# Mutating a nanobody against a Pseudomonadota transposase

The target is a transposase from Pseudomonadota, possibly a single domain of it: MPNLIIGLDIAKNIFQVYGTNHRGVAIIKRKLRRNSVLKFFTTLEPALIGIEACHSAHYWARELTKLGHTVHLLPTQYVKPYCCRRKK

The starting nanobody, numbered sequentially rather than by an antibody scheme: QVQLVESGGGLVQAGGSLRLSCAASGFDVSTHINGWYRQAPGKQRELVAAIIPDSFANYADFVKGRFTISRGNAKNTVYLQMNSLSVEDTAVYYCATRIRKGGSYPYEFYWGQGTQVTVSS

Folding the sequences together gives this model.
Amino acid sequence: MPNLIIGLDIAKNIFQVYGTNHRGVAIIKRKLRRNSVLKFFTTLEPALIGIEACHSAHYWARELTKLGHTVHLLPTQYVKPYCCRRKK
Amino acid sequence: QVQLVESGGGLVQAGGSLRLSCAASGFDVSTHINGWYRQAPGKQRELVAAIIPDSFANYADFVKGRFTISRGNAKNTVYLQMNSLSVEDTAVYYCATRIRKGGSYPYEFYWGQGTQVTVSS
């Protein structure tokens, strides 16, 4: 069971990361530039990551899975305001 | 054989500094993901700092700029410089590396035995 549960909010330039431990205590709150996202996740132990299921999310899910994380794409109806801001 | 040996811990007054060292053998620190973790009594082990081969470093939010992770490639050693220490930093500090066996994910973690850091008020 992963000790780290993360929500990754995808945006045009600044990505937001919110992480909790397995007890639900907030332990990570970060704003990351696009080119730092994969480097940041490389430094973390394997985590369970939730990403809003929108067009750009599939790239991130693939890359984060390659780093050893477990990625779940969340239905857009739950995270509508933050996904797809950077359409086309 | 992969081996990690921590040193540099001890007793220090609040506001003081310590430099922890992690001597590594069986792998090259310059090509691996290395980190420092800590565990206080009754708490779970938590990430303090990690560094990847391109020298990008990540720090836990509680570090607040006080600690620096680095590598000494000639000595195959990972360091943690800890400044402005407070009582809340009291813990056993562990060095760890991640090694991918067989080229597959996930990485396996290898841990040292730990070094005690005690900060008095």
């Amino acid at each position: 069971m992963p000790n780290l549960i993360i929500g990754l909010d995808i945006a045009k330039n600044i990505f937001q990361v919110y992480g909790t431990n397995h007890r639900g205590v907030a332990i990570i709150k970060r704003k990351l530039r696009r080119n730092s996202v994969l480097k940041f996740f490389t430094t973390l132990e394997p985590a369970l990551i939730g990403i809003e299921a929108c067009h750009s999310a599939h790239y991130w899910a693939r890359e984060l899975t390659k780093l050893g994380h477990t990625v779940h794409l969340l239905p857009t109806q739950y995270v509508k305001p933050y996904c797809c801001r950077r359409k086309k | 054989q992969v081996q990690l040996v921590e040193s540099g811990g001890g007793l220090v007054q609040a506001g003081g500094s310590l430099r922890l060292s992690c001597a590594a053998s069986g792998f090259d620190v310059s090509t691996h993901i290395n980190g420092w973790y800590r565990q206080a009594p009754g708490k779970q082990r938590e990430l303090v700092a990690a560094i990847i081969p391109d020298s990008f470093a990540n720090y836990a939010d509680f570090v607040k700029g006080r600690f620096t992770i680095s590598r000494g490639n000639a000595k195959n050693t990972v360091y943690l410089q800890m400044n402005s220490l407070s009582v809340e930093d009291t813990a056993v500090y562990y060095c760890a590396t991640r090694i991918r066996k067989g080229g597959s994910y996930p990485y396996e973690f290898y841990w040292g035995q730990g070094t005690q850091v005690t900060v008095s008020s």

Every structure and outcome here reflects a computed view of the interface, and none comes from a laboratory measurement.

## F56H+N58S+Y59L

Should we expect F56H+N58S+Y59L to leave binding intact, or change it?

The prediction is a change, much for the worse, with no reliable placement on the target. In CDR2 of the starting nanobody, our reference, F56 lies against the target's helical K39, F40 and T43. Binder N58 hydrogen-bonds to target R30 and T43, and the backbone of binder Y59 also bonds to R30. Histidine offers less nonpolar surface and serine has less reach, but their effects cannot be separated here.

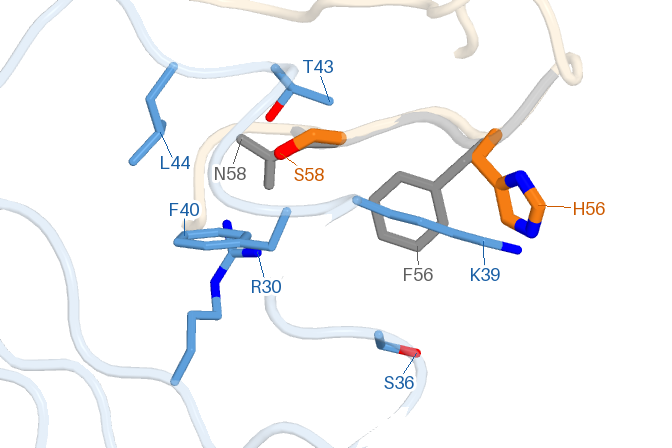
N58S and F56H overlaid on the reference pose, with old side chains gray, new ones orange, and target residues including R30, F40 and T43 blue. Only one of the repeated predictions is pictured each time, with dashes for its possible hydrogen bonds; the text follows the consensus of the predictions, so the two can differ.

## I33H+R98I+F109Y

What is the binding outcome of I33H+R98I+F109Y?

A large predicted reduction. In the reference, I33 in CDR1 touches target T42. In CDR3, R98 hydrogen-bonds to the target backbone at T42, T43 and L44, while F109 rests on target E45 and P46. The variant has no dependable pose. Isoleucine's side chain cannot replace arginine's hydrogen bonds, which is one plausible cause among the three mutations.

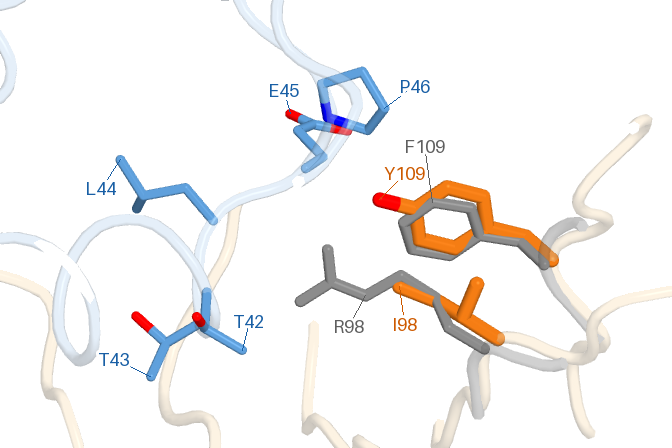
R98I and F109Y overlaid on the reference pose beside target T42 through P46.

## F56Y

Would F56Y make the binder better?

Probably, yes: predicted binding improves. Like phenylalanine, tyrosine at this CDR2 position lies against target K39, F40 and T43. It keeps the aromatic ring and adds a hydroxyl, which may suit this partly polar helix surface, although no new contact explains the gain. F56Y is carried forward in the new reference.

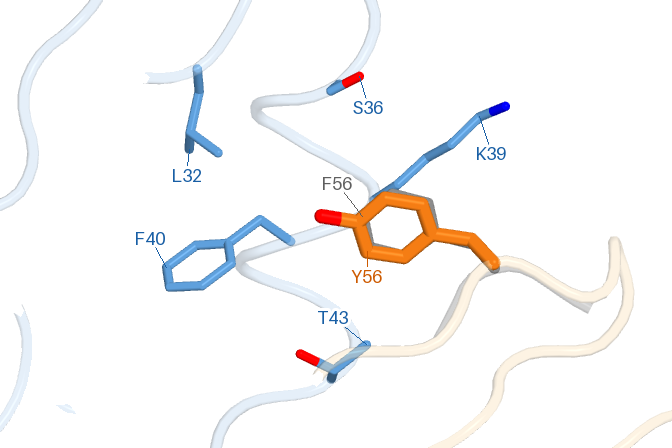
F56Y beside target L32, S36, K39, F40 and T43.

## I52L

What does I52L do to affinity for the target?

It raises the predicted affinity. In the reference, I52 in CDR2 contacts target K39 and T42. Leucine keeps both and also reaches T43, as isoleucine does in the starting design. Elsewhere, framework Q44 gains a hydrogen bond to target N3. Moving the side chain's branch point outward may improve the fit against the helix. The reference now carries I52L+F56Y.

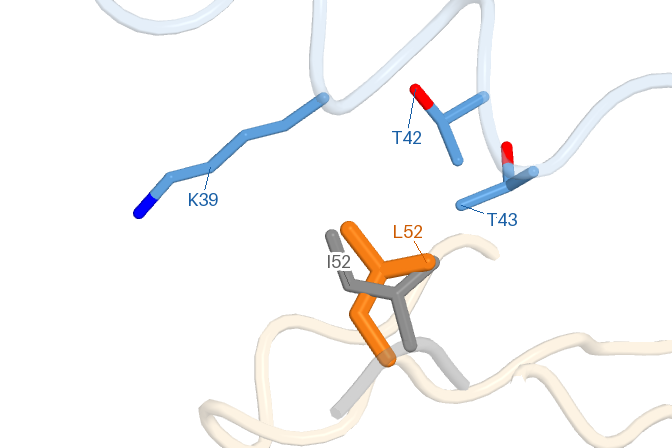
I52L against target K39, T42 and T43.

## L52F+R98H+P106A

Does the nanobody bind the target better with L52F+R98H+P106A?

No, it is predicted to bind far worse, and in a different pose. Binder residue 52 leaves target K39, T42 and T43 for L48 and H72. Binder H98 lies against target Y18, without arginine's bonds to the target backbone. In CDR3, P106 has no lasting contact, and its replacement only grazes target Q16. A bulkier residue 52 or a shorter residue 98 could undermine the original fit, but this step isolates neither.

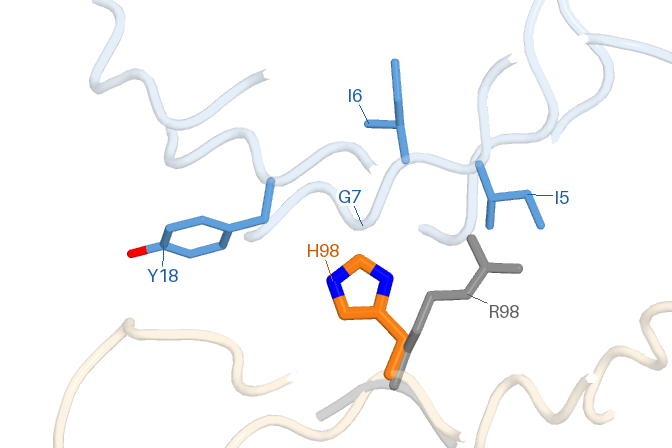
R98H near target I5, I6, G7 and Y18, with the reference binder overlaid on the variant's pose.

## Y107F

Should we expect Y107F to preserve binding, or alter it?

Expect it to alter binding, greatly for the worse. Y107 in CDR3 has no consistent contact with the target, yet removing its hydroxyl leaves the nanobody without a credible placement. The contacts do not explain this, though tyrosine might help organize the loop.

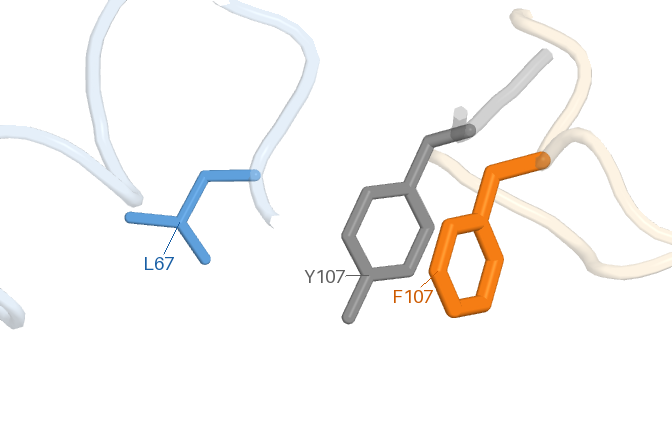
Y107F overlaid on the reference pose near target L67.

## A50P+D54K+S104M

What is the outcome for binding of A50P+D54K+S104M?

A steep computed reduction, with no well-defined complex. In the reference's CDR2, A50 touches target T43 and D54 forms a salt bridge with target K39, while S104 in CDR3 has no regular partner. Lysine would put like charges together, and proline could distort the backbone. Either might hurt, and an effect of methionine cannot be excluded.

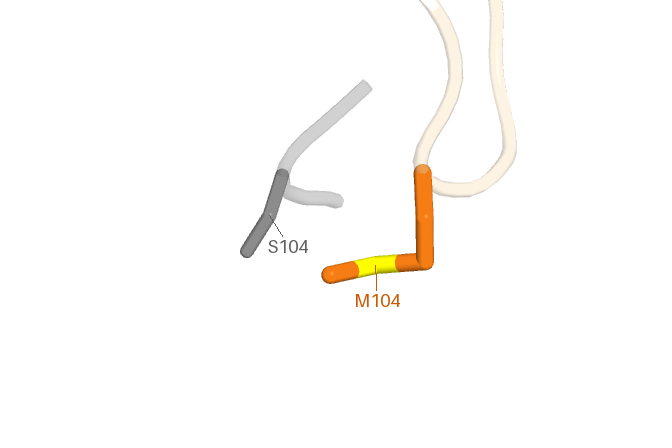
S104M overlaid on the reference pose, with no target residue close enough to draw.

## Y56F

Would Y56F improve the binder?

Probably not; it looks far worse in the prediction. Binder Y56 rests on target K39, F40 and T43, and with phenylalanine the placement becomes uncertain. The starting design makes those same contacts with F56, so the hydroxyl is not required for them. This variant differs from the start only by I52L, suggesting that the best residues at binder positions 52 and 56 depend on each other.

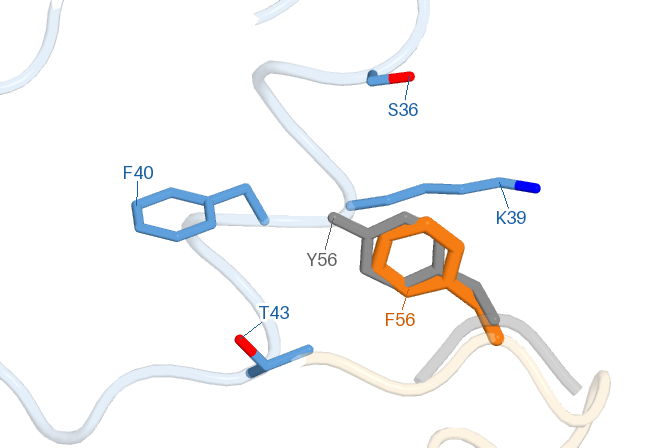
Y56F beside target S36, K39, F40 and T43.

## I33H+Y56E+F109P

What does I33H+Y56E+F109P do to affinity?

It sharply lowers the predicted affinity, and no trustworthy pose emerges. In the reference, binder I33 meets target T42, binder Y56 covers target K39, F40 and T43, and binder F109 meets target E45 and P46. Losing two aromatic rings probably removes much of that packing, although no single mutation can be blamed.

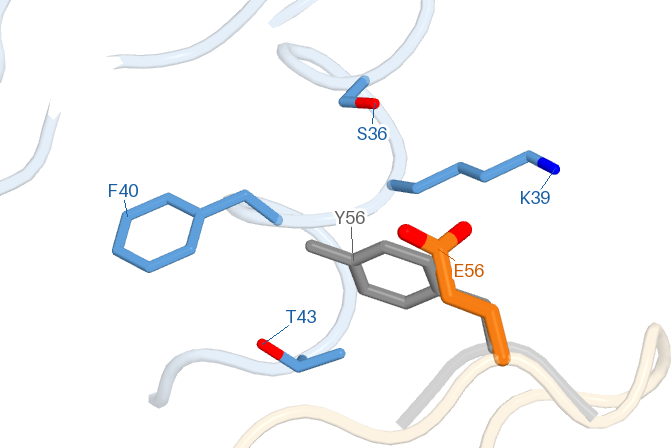
Y56E overlaid on the reference pose beside target S36, K39, F40 and T43.

## Y59D

Does the nanobody bind better with Y59D?

No, modelled binding is much worse, and the pose is unresolved. Y59 in CDR2 bonds to target R30 through its own backbone, which aspartate could in principle also do. That contact therefore does not explain the loss. The ring may instead support the local fold in a way that a small, charged side chain cannot.

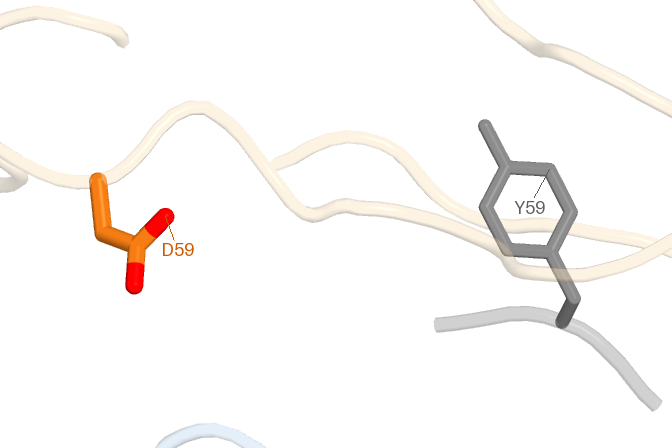
Y59D overlaid on the reference pose, with no target residue near enough to show.

## A50N

Should we expect A50N to leave binding as it is, or change it?

The computed change is strongly for the worse. In the reference, the methyl group of A50 in CDR2 sits against target T43, whereas the variant cannot be placed reliably. Asparagine is larger and more polar, so it may crowd this spot or bury an amide without hydrogen-bonding partners.

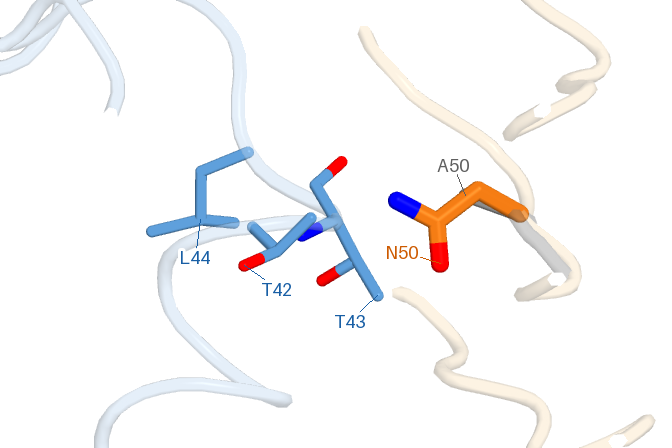
A50N overlaid on the reference pose beside target T42, T43 and L44.

## N58L

What binding outcome follows from N58L?

A large predicted reduction, with no convincing pose. Binder N58 both hydrogen-bonds to target R30 and T43 and nestles against target F40 and T43. Leucine is similar in size, but its side chain cannot form hydrogen bonds. Filling the space is apparently insufficient at this CDR2 position.

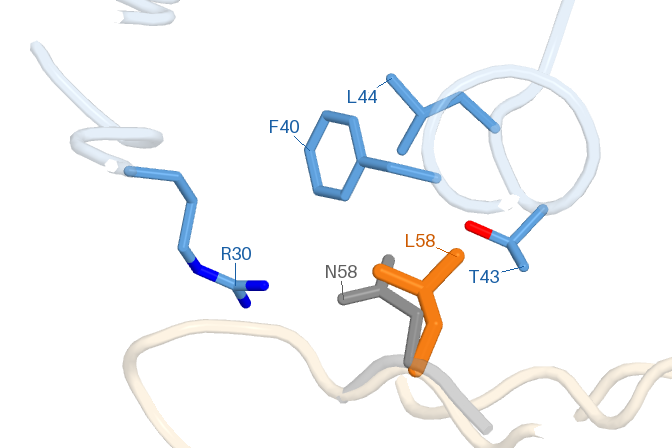
N58L overlaid on the reference pose beside target R30, F40, T43 and L44.

## Y56V

Would Y56V make for a better binder?

Probably not; predicted binding is far poorer. The ring of binder Y56 spans target K39, F40 and T43, while the valine variant finds no clear placement. Valine is hydrophobic but short and branched, and it likely cannot cover the same stretch of helix.

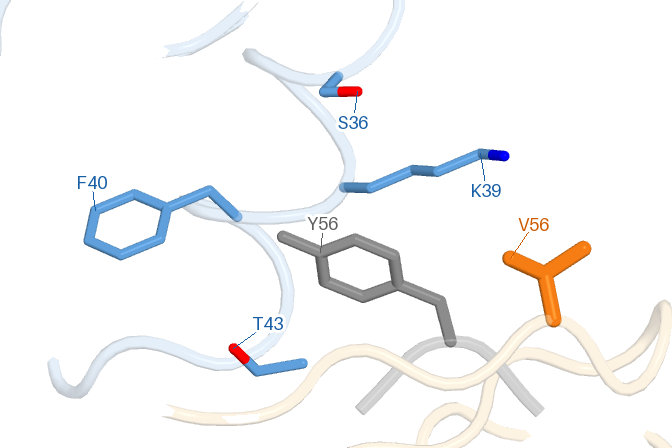
Y56V beside target S36, K39, F40 and T43.

## P106G

How does P106G affect affinity for the target?

It greatly lowers the expected affinity and leaves the pose in doubt. Binder P106 has no persistent target contact, so lost packing is not an evident cause. Proline restricts the backbone whereas glycine frees it, and a looser CDR3 might position its contacting residues less well.

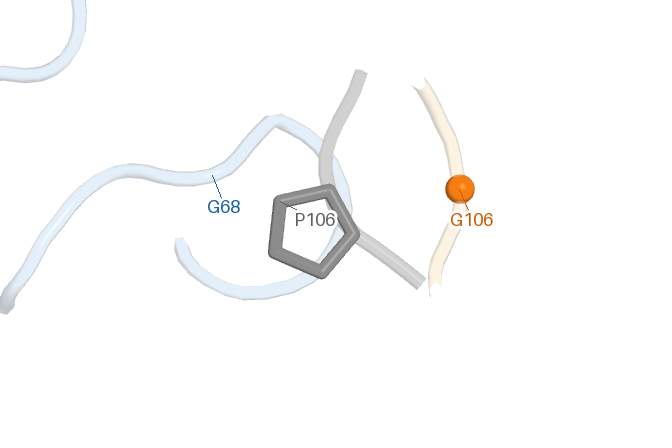
P106G overlaid on the reference pose near target G68.

## N58E

Is the target bound better with N58E?

No, far worse according to the prediction. Glutamate might seem a good partner for target R30, but the variant has no reliable pose. It is longer than asparagine and cannot donate a side-chain hydrogen bond. Together with N58L, this suggests that the binder's amide suits the site formed by target R30, F40 and T43 in both length and polarity.

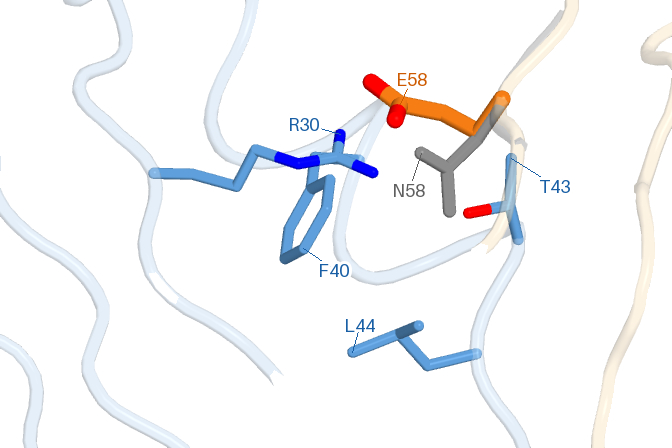
N58E overlaid on the reference pose beside target R30, F40, T43 and L44.

## Y107D

Should we expect Y107D to leave binding intact, or shift it?

Expect a shift for the worse. Neither residue at this CDR3 position contacts the target consistently, but two hydrogen bonds disappear elsewhere: binder Q44 to target N3, and binder R98 to the backbone of target T43. The effect appears indirect. The contacts do not explain why aspartate costs less than the more conservative phenylalanine.

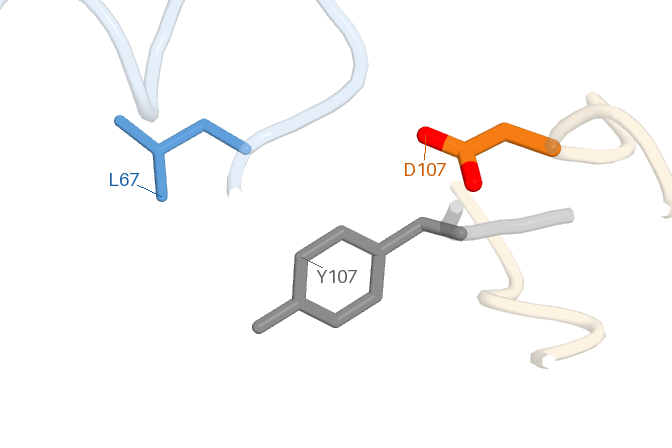
Y107D near target L67.

## P106S

What is the binding outcome of P106S?

A large reduction in the prediction, with no settled pose. Binder P106 again has no regular target contact to lose. Serine is less flexible than glycine but also lacks proline's ring, so both results fit a role for proline in shaping CDR3. The reference remains I52L+F56Y.

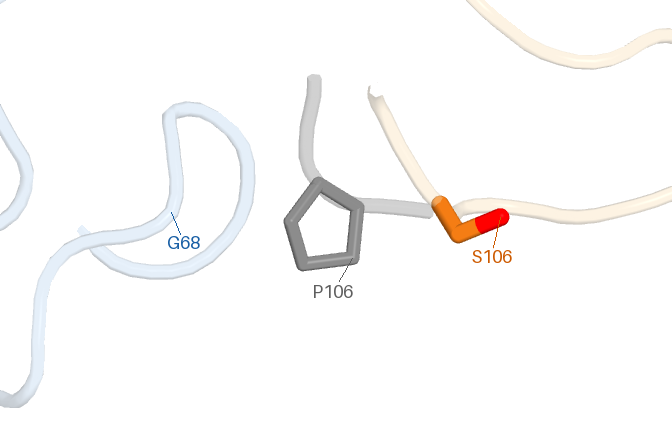
P106S overlaid on the reference pose near target G68.

## S55G+Y56F+A57T

Would S55G+Y56F+A57T make the binder better?

Probably, yes: modelled binding improves, and all three mutations are carried forward. Binder F56 keeps tyrosine's contacts with target K39, F40 and T43, while its CDR2 neighbours have no sustained target contact before or after. Because Y56F alone does far worse on the same reference, S55G, A57T or both make the difference. They may adjust the loop so that the ring sits better, although the contacts do not show how.

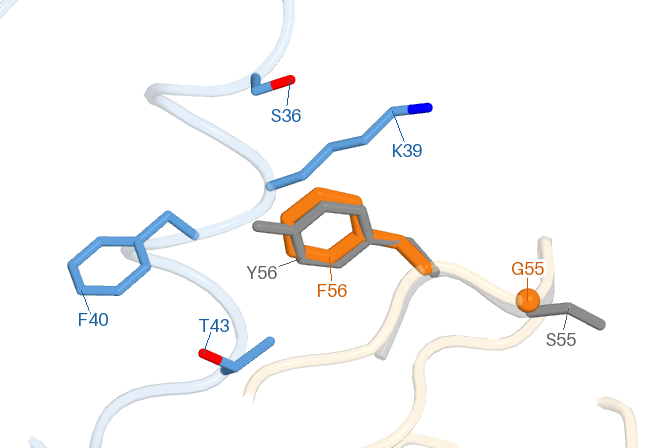
Y56F and S55G beside target S36, K39, F40 and T43.

## I52L+S55G+A57T

The best design overall carries I52L+S55G+A57T, with position 56 back at its starting phenylalanine: QVQLVESGGGLVQAGGSLRLSCAASGFDVSTHINGWYRQAPGKQRELVAAILPDGFTNYADFVKGRFTISRGNAKNTVYLQMNSLSVEDTAVYYCATRIRKGGSYPYEFYWGQGTQVTVSS

It is predicted to bind far better than the start, with moderate confidence in the modelled interface.

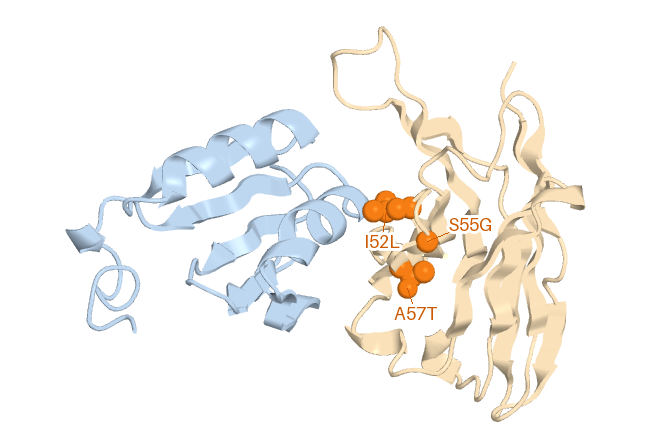
The whole final complex, with the target pale blue, the binder pale orange and the side chains that differ from the start as orange spheres.

## What this target wants from a binder

The predictions favor a CDR2 that fits closely against the target helix at K39, F40, T42 and T43. On the binder, that means a small alanine at 50, leucine at 52, an aromatic ring at 56 and asparagine at 58, whose amide links target R30 and T43. The choice of ring depends on its neighbours: alongside L52, tyrosine is favored with S55 and A57, while phenylalanine does well with G55 and T57.

Polar contacts surround this patch in the best design. Binder D54 pairs with target K39, and binder D61 pairs with target R30 and bonds to the backbone of K29. Framework Q44 bonds to target N3 and H22, and framework R45 pairs with target E45. From CDR3, R98 bonds to the target backbone at T42 through L44, and F109 covers target E45 and P46. None of these binder residues is mutated alone, so the case for keeping them rests mainly on their modelled contacts.

The predictions disfavor asparagine at binder position 50, valine at 56, leucine or glutamate at 58, and aspartate at 59. They also favor keeping the binder's P106 and Y107, where every replacement tried lowers computed binding even though neither holds a lasting contact with the target.